# Reshaping a minibinder against a GIY-YIG domain protein

Target, a GIY-YIG domain-containing protein from *Planctobacterium marinum*: MVAKTLMWFVYLLRVQQSQALYCGISNDLEARIASHRKGTGAKYLRNKPFELVWFMALEGRSLASKYEYQIKRLPKKEKERLVQNAPHPVHFDFSDQQ

Starting binder, 92 residues: QPESFPYNPKPGPYVLALSVNSPVGRKIAKFVLELQRIAKDSADVEEFRREAEKAKEKTKERFKDDENYDRIIRAYEVFAEFFIRVLERAEQ

A model of the two together, with the target as the first chain:
């Protein structure tokens, strides 16, 4: 129960047709993705096939919101670089203006 | 490869990122979601440890013939340790 409120995810979804990258946060990533798929999540994602292509696990909503803000401001080219990184856990640090 | 966790040379809370844009990344993502379910269902960190260890043994059997076995198991260990640290801080 306590971990539910502290463990947060920042994630990227790739919209299949447009290839756009959607960024969001959640403390229950599986449930959030399910809500997007059935149309009860973000309006932008309704009726649009998408795939999870990147996520970051971190402690706390405040930190998740900070990283969400930073990632949303990235040019698409830079978001794509996050997605193309090697598939192994790494510490990720966007501290101060990256 | 023992090069990954913790990788944080800078001050601040630890965060772990993962690209899911590959077959091995997708396999890792599935058990990270399972670890989140275990954490949600566990009453305390001790129960999480027990359930995560059971899930690790299932993961080992599932991927025993996978060419990326070592990477998959090491990633499991890294994410499980991260969850444990978060849970331990929450209980203090």
């Amino acid at each position: 129960m306590v971990a539910k409120t502290l463990m947060w995810f920042v994630y990227l979804l790739r919209v299949q047709q447009s290839q756009a990258l959607y960024c969001g946060i959640s403390n229950d990533l599986e449930a959030r993705i399910a809500s997007h798929r059935k149309g009860t999540g973000a309006k932008y994602l309704r009726n649009k096939p998408f795939e999870l292509v990147w996520f970051m696990a971190l402690e706390g909503r405040s930190l998740a919101s900070k990283y969400e803000y930073q990632i949303k401001r990235l040019p698409k080219k830079e978001k794509e670089r996050l997605v193309q990184n090697a598939p192994h856990p790494v510490h990720f640090d966007f501290s101060d203006q990256q | 490869q023992p090069e990954s966790f913790p990788y944080n040379p800078k001050p601040g809370p630890y965060v772990l990122a993962l690209s899911v844009n590959s077959p091995v990344g997708r396999k890792i993502a599935k058990f990270v979601l399972e670890l989140q379910r275990i954490a949600k269902d566990s009453a305390d960190v001790e129960e999480f440890r027990r359930e995560a260890e059971k899930a690790k043994e299932k993961t080992k059997e599932r991927f025993k013939d996978d060419e990326n076995y070592d990477r998959i198991i090491r990633a499991y260990e890294v994410f499980a340790e991260f969850f444990i640290r978060v849970l331990e801080r929450a209980e203090q």

The binder's strand, residues 16 to 19, pairs with the target strand carrying Phe55 and Ala57. Its first and third helices meet target Met7, Phe9 and Phe55, with acidic target residues Asp28, Glu30 and Glu59 nearby. Every structure and outcome here is computed, and none is measured.

Each mutant is built on and compared with the working design, the best so far. Mutations are always in the binder, and target residues are labelled as such.

## Mutant 1

Asparagine goes in place of Lys10, which grazes target Asp93, and phenylalanine in place of Tyr14, which rests against target His91. Predicted binding is essentially unchanged, so the starting design stays. Asn10 finds no lasting partner, while Phe14 keeps the histidine contact, suggesting that the tyrosine hydroxyl adds little.

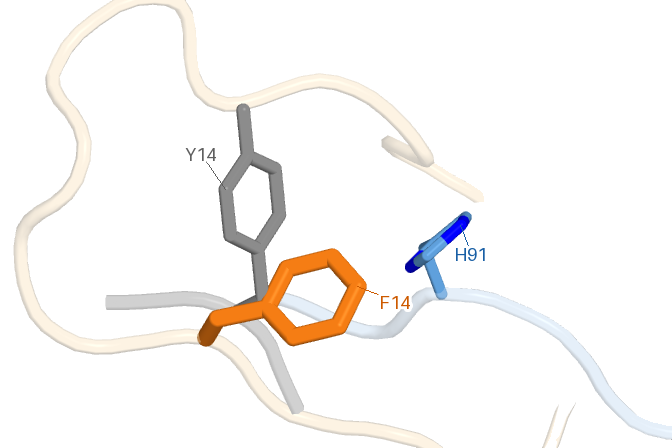
Phenylalanine in place of Tyr14 near target His91, with the old side chain gray, the new one orange and target residues blue. The close-ups each come from a single predicted structure, whose polar contacts are dashed; the description keeps to bonds found in a majority of the models.

## Mutant 2

This mutant has tryptophan in place of Ser19, which hydrogen-bonds to the backbone of target Val83, and phenylalanine in place of Gln36, which bonds to the backbone of target Asn27 and Leu29. The pair is predicted to diminish binding and is dropped. Trp19 spreads over target residues 83 to 87, and Phe36 reaches target Met7. Those backbone bonds are gone, and the added surface apparently fails to compensate.

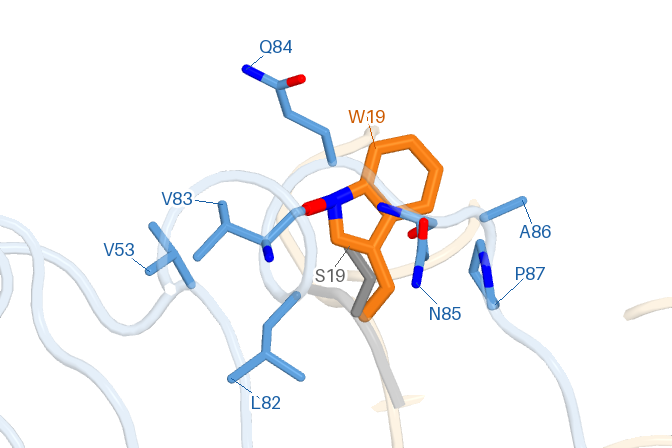
Tryptophan in place of Ser19, beside target Val83 through Pro87.

## Mutant 3

Two loop tyrosines change: phenylalanine in place of Tyr7, which touches target Val90, and arginine in place of Tyr14, the neighbour of target His91. Together they are predicted to boost binding, and both enter the working design. Phe7 has no consistent partner here, but Arg14 forms a salt bridge and a backbone hydrogen bond with target Glu59. The loop may sit better this way, though neither mutation is isolated.

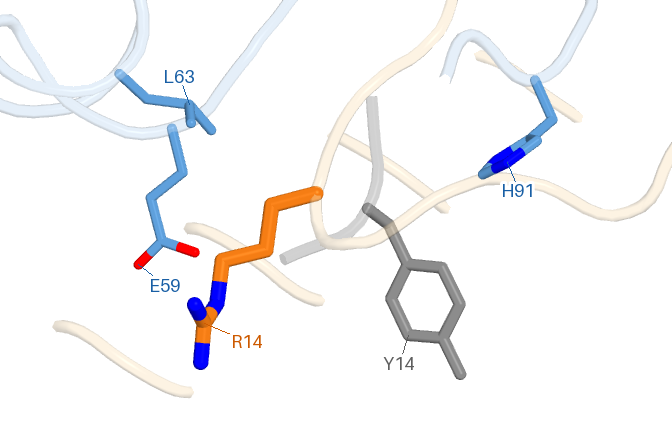
Arginine in place of Tyr14, with target Glu59, Leu63 and His91.

## Mutant 4

Alanine goes in place of Leu16, whose backbone pairs with target Ala57, and proline in place of Ala29, which touches target Phe55. This is predicted to diminish binding sharply, and neither is kept. Both contacts survive, but the binder sits differently on the target. Proline lacks the amide hydrogen a helix needs, and alanine removes hydrophobic bulk, so the binder's own fold may suffer.

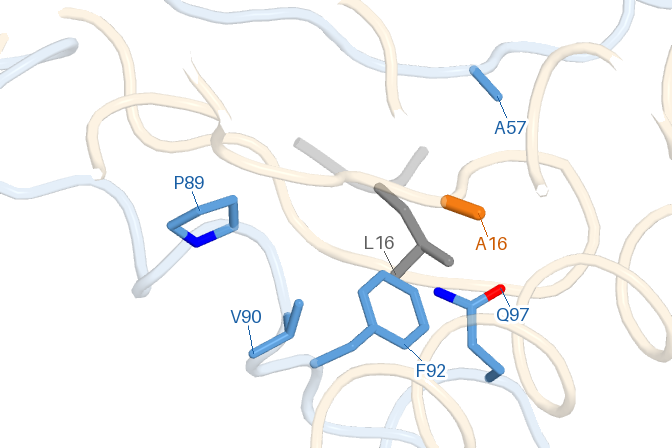
Alanine in place of Leu16, near target Ala57, Pro89 and Phe92.

## Mutant 5

Here proline stands in place of Arg37, the salt-bridge partner of target Glu30, and valine in place of Ala90, which touches target Leu6. The mutant is predicted to diminish binding and is set aside. Val90 still meets the leucine, but Pro37 loses the glutamate. A missing charge pair and a strained helix are both plausible causes.

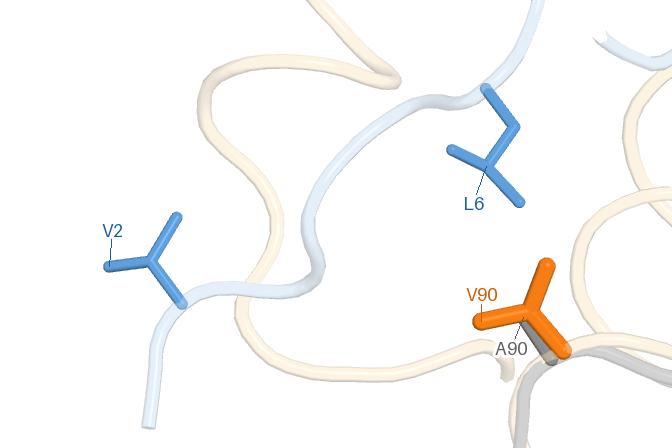
Valine in place of Ala90, with target Val2 and Leu6.

## Mutant 6

Leucine goes in place of Val32, which lies against target Phe9 and Phe55, and tyrosine in place of Leu87, which touches target Ala3. These mutations are predicted to diminish binding greatly and are discarded. Leu32 retains only target Phe55, and Tyr87 moves to target Val2. The larger side chains may fit poorly, but such modest contact changes hardly explain the size of the loss.

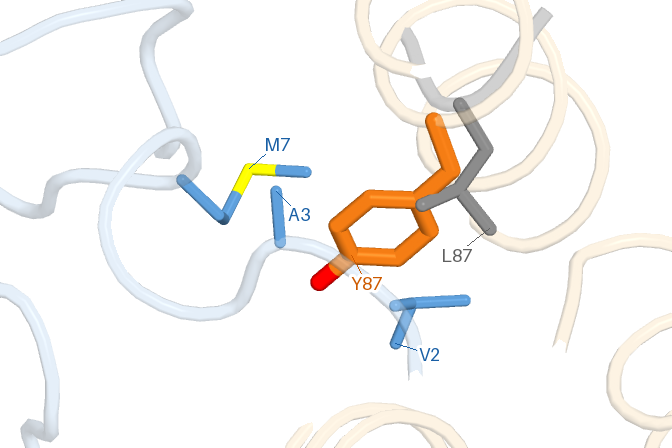
Tyrosine in place of Leu87, near target Val2, Ala3 and Met7.

## Mutant 7

The mutations are lysine in place of Leu16, asparagine in place of Ser19 and phenylalanine in place of Val86. The first two old residues bond to the backbone of target Ala57 and Val83 respectively, and the valine touches target Leu6, Met7 and Glu59. The combination is predicted to diminish binding, so the working design stands.

Both hydrogen bonds persist and Phe86 adds target Thr5. However, the binder is repositioned, with Phe79 leaving target Phe55 and Phe82 leaving target Leu58. Bulk at 86 may be levering the third helix away.

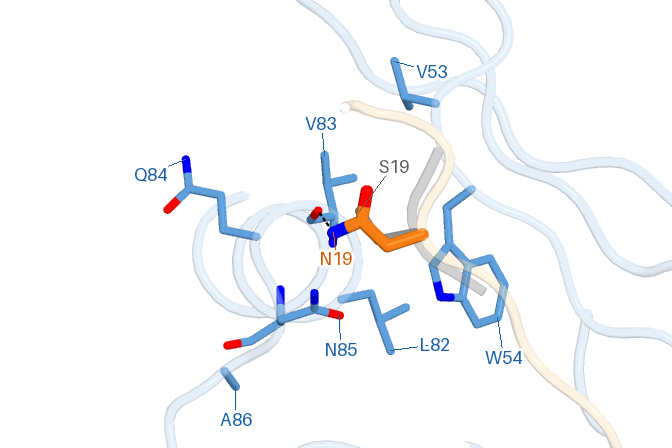
Asparagine in place of Ser19, near target Trp54, Val83 and Ala86.

## Mutant 8

Lysine goes in place of Gly12 and alanine in place of Ser22, two loop residues without a regular target partner. Predicted binding holds level, and neither is adopted. Lys12 remains unengaged and Ala22 only brushes target Pro87, so both probably lie too far out to matter.

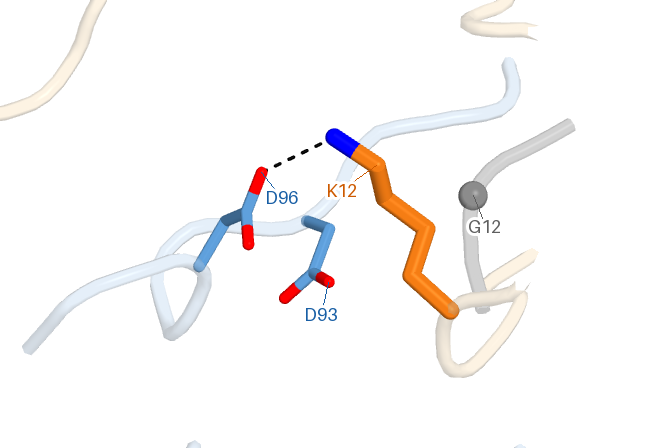
Lysine in place of Gly12, with target Asp93 and Asp96 and the old binder overlaid on the new pose.

## Mutant 9

This mutant carries phenylalanine in place of Asn21, which touches target Val83, and tryptophan in place of Val86, which sits by target Leu6, Met7 and Glu59. It is predicted to diminish binding severely and goes no further. Both rings keep the old partners, and Trp86 adds target Thr5. As in mutant 7, binder Phe79 and Phe82 each lose a contact, and now Leu87 leaves target Ala3 too. The repeat points to crowding at 86, although Phe21 may contribute.

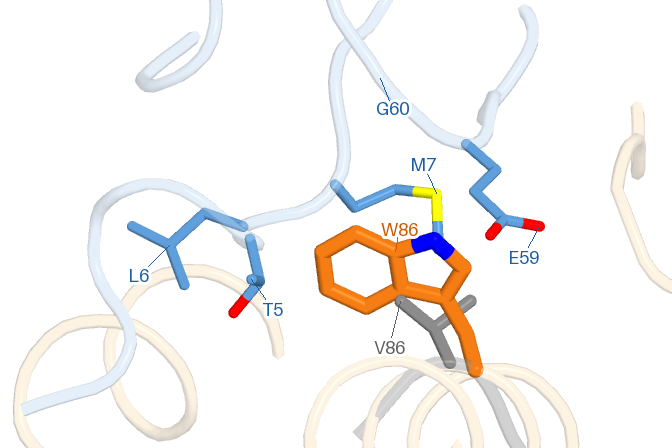
Tryptophan in place of Val86, among target Thr5, Leu6, Met7 and Glu59.

## Mutant 10

Alanine goes in place of Val15, which touches target Met56 and Leu58; isoleucine in place of Gly25, which is clear of the target; and arginine in place of Gln36, which bonds to the backbone of target Asn27 and Leu29. The set is predicted to diminish binding and is dropped. Ala15 loses target Leu58, Arg36 loses the bond to target Leu29, and Ile25 gains nothing. The binder also settles differently, and thinner hydrophobic contact may be part of the cost.

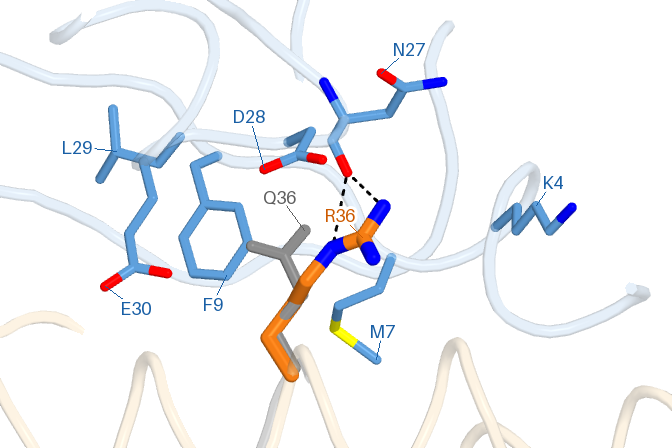
Arginine in place of Gln36, with target Phe9, Asn27, Asp28 and Leu29.

## Mutant 11

Glycine goes in place of Ala17, which touches target Trp54 and Met56, and glutamate in place of Gln36, which lies against target Phe9 and Asp28. The two are predicted to diminish binding, and neither stays. Gly17 makes only glancing contacts, while Glu36 brings negative charge close to target Asp28 and loses the bond to target Asn27. A more flexible strand and charge repulsion could each be responsible.

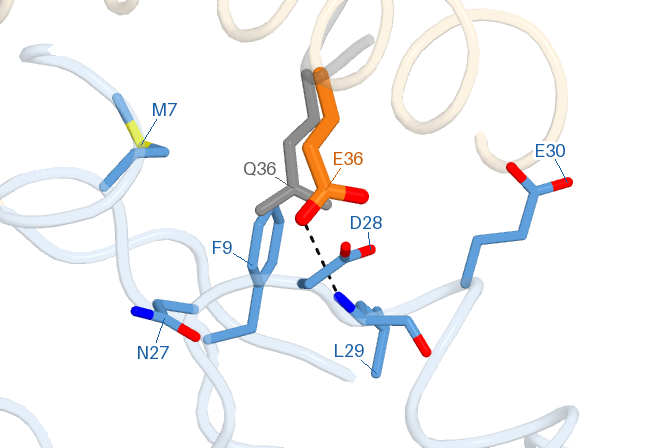
Glutamate in place of Gln36, near target Phe9, Asp28 and Leu29.

## Mutant 12

Phenylalanine goes in place of Leu33, which touches target Leu29, and tryptophan in place of Phe79, which touches target Phe55 and Pro89. This pair is predicted to boost binding and joins the working design. Phe33 adds target Glu30, and Trp79 keeps target Phe55 while trading the proline for target Ala57. The larger rings probably fill space around the target's hydrophobic sheet, though their shares cannot be separated.

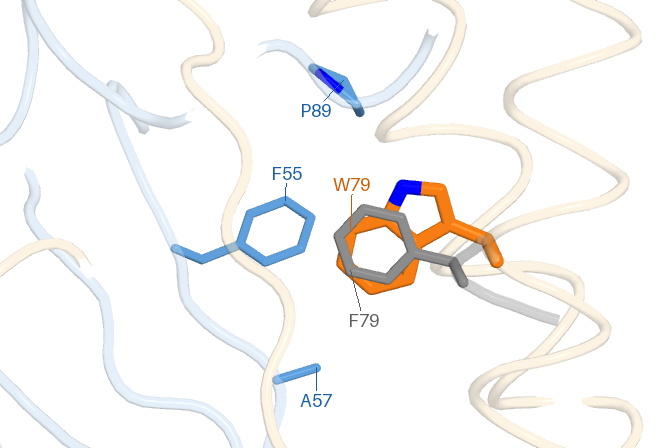
Tryptophan in place of Phe79, with target Phe55, Ala57 and Pro89.

## Mutant 13

Leucine goes in place of Ala17, beside target Trp54 and Met56; alanine in place of Val20, which touches target Leu52, Val53 and Phe55; and tyrosine in place of Gln36, which touches target Phe9 and bonds to the backbone of target Asn27 and Leu29. The trio is predicted to boost binding, and all are carried forward.

Leu17 offers the same partners more hydrophobic surface. Ala20 gives up target Phe55, while binder Asn21 gains a backbone bond to target Val53. Tyr36 reaches target Ala3 and Met7 and still bonds to target Asn27. Combining a ring with a hydrogen-bonding group, which phenylalanine lacks, may suit this spot, but the credit is shared.

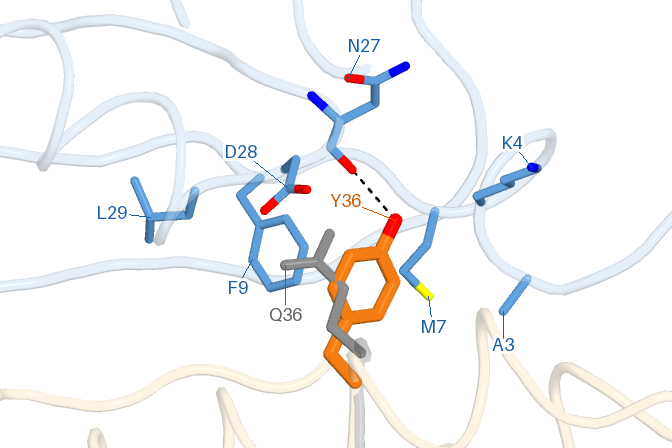
Tyrosine in place of Gln36, among target Ala3, Met7, Phe9 and Asn27.

## Mutant 14

This mutant has serine in place of Phe5, now touching target Gln70; phenylalanine in place of Ser19, bonded to the backbone of target Val83; and isoleucine in place of Ala75, which skims target Pro89. It is predicted to diminish binding and is set aside. Ile75 meets target Pro89 and Val90, but Ser5 disengages. Phe19 trades its hydrogen bond for contacts including target Trp54, and binder Asn8 loses its bonds to target Trp54 and Leu82. The ring may be crowding that corner.

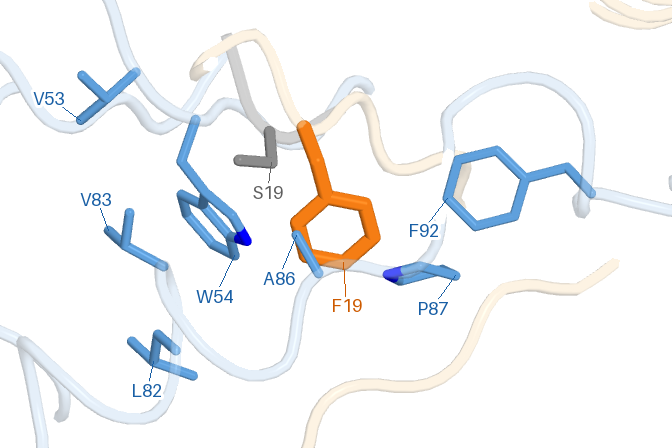
Phenylalanine in place of Ser19, near target Trp54, Val83, Pro87 and Phe92.

## Mutant 15

Methionine goes in place of Asn8, which hydrogen-bonds to target Trp54 and the backbone of target Leu82, and histidine in place of Phe33, which touches target Leu29, Glu30 and Leu52. The changes are predicted to diminish binding and are not retained. Met8 touches only the leucine, without either bond, and binder His33 and Ala20 both lose target Leu52. A smaller, polar ring may suit that hydrophobic patch less well, though Met8 could also contribute.

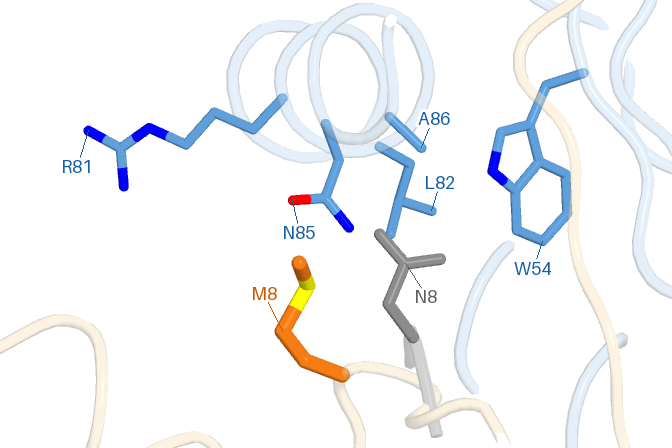
Methionine in place of Asn8, with target Trp54, Leu82 and Ala86.

## Mutant 16

Lysine goes in place of Arg14, paired with target Glu59, and arginine in place of Lys40, paired with target Asp28. Binding is predicted to stay about the same, as does the working design. Arg40 keeps its salt bridge and adds a backbone bond to target Met1, whereas Lys14 only grazes the glutamate. Either the bridge from 14 matters little or the effects cancel.

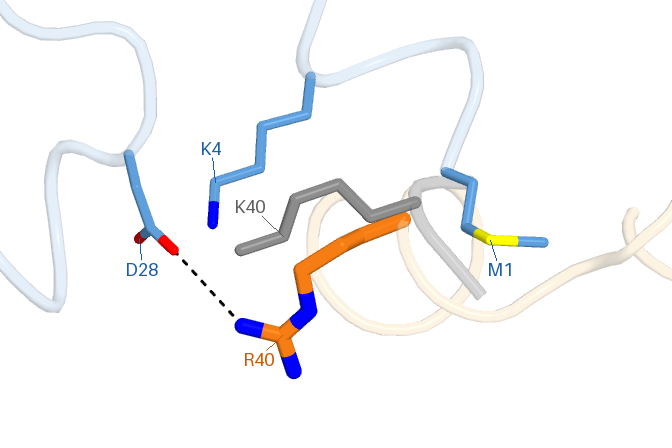
Arginine in place of Lys40, with target Met1, Lys4 and Asp28.

## Mutant 17

Serine goes in place of Asn8, bonded to target Trp54 and Leu82; lysine in place of Arg14, paired with target Glu59; and valine in place of Ala29, which touches target Phe55. Predicted binding hardly moves, and none is adopted. Ser8 disengages, Lys14 again forms no bridge, and Val29 switches to target Leu52. The lost polar contacts seem dispensable, which makes His33 the likelier problem in mutant 15.

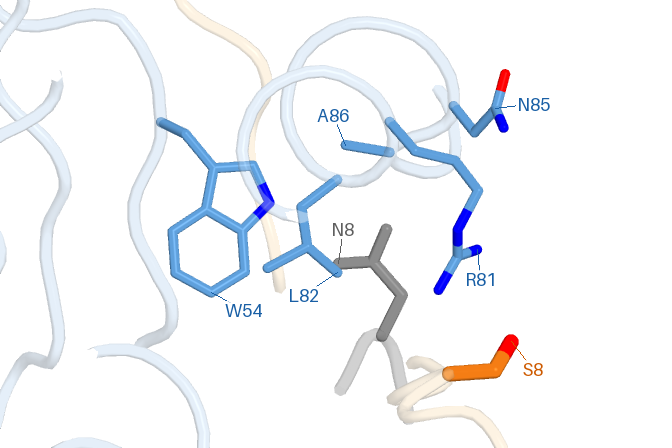
Serine in place of Asn8, near target Trp54, Leu82 and Asn85.

## Mutant 18

Tyrosine goes in place of Phe5, which touches target Gln70, and leucine in place of Phe7, now lying against target Gln70, Ile71, Leu74 and Leu82. No appreciable change in binding is predicted, and the working design stands. Tyr5 makes no lasting contact, while Leu7 meets target Tyr67, Gln70 and Leu74. This patch seems to accept either hydrophobic side chain at 7.

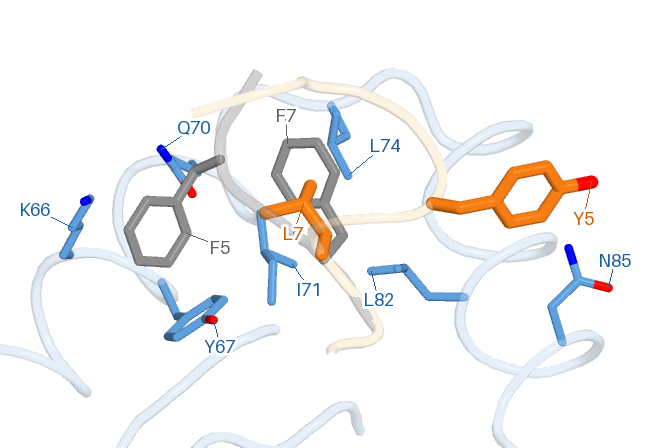
Leucine in place of Phe7 and tyrosine in place of Phe5, with target Tyr67, Gln70, Ile71 and Leu74.

## The final design

The best design overall is mutant 13, carrying Phe7, Arg14, Leu17, Ala20, Phe33, Tyr36 and Trp79. It is predicted to bind far better than the start, and its interface is modelled with confidence.

Final sequence: QPESFPFNPKPGPRVLLLSANSPVGRKIAKFVFELYRIAKDSADVEEFRREAEKAKEKTKERFKDDENYDRIIRAYEVWAEFFIRVLERAEQ

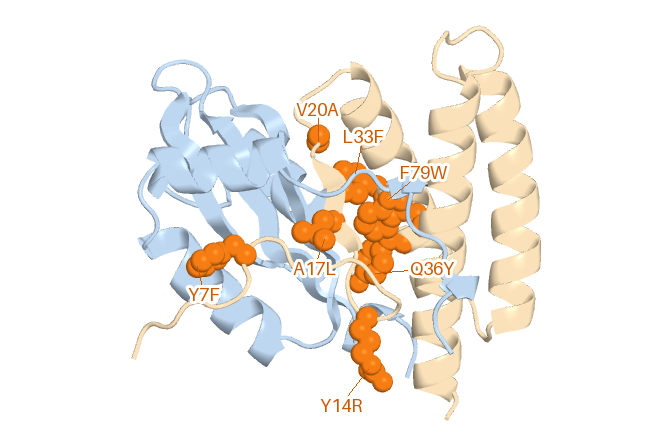
The whole final complex, with the target pale blue, the binder pale orange and side chains that differ from the start as orange spheres.

## What this target wants

The predictions favor a binder whose residues 16 to 21 pair backbone to backbone with target Ala57, Phe55 and Val53, surrounded by hydrophobic side chains. These include valine at 15 and leucine at 17 against target Met56, phenylalanine at 33 by target Leu29 and Leu52, and tryptophan at 79 on target Phe55. At 36 they favor tyrosine, which covers target Met7 and Phe9 while hydrogen-bonding to target Asn27.

At the rim, the favored design sets basic residues at 37, 40 and 89 against target Glu30, Asp28 and Glu59. Loop positions 7, 8, 12 and 14 appear more forgiving.

The predictions also favor keeping serine at 19, valine at 32 and 86, and leucine at 16 and 87. Features to avoid are large rings at 19 or 86, proline in the first helix, glycine in the strand and negative charge beside target Asp28. Every mutation was tried in combination, so these single-position preferences remain inferences.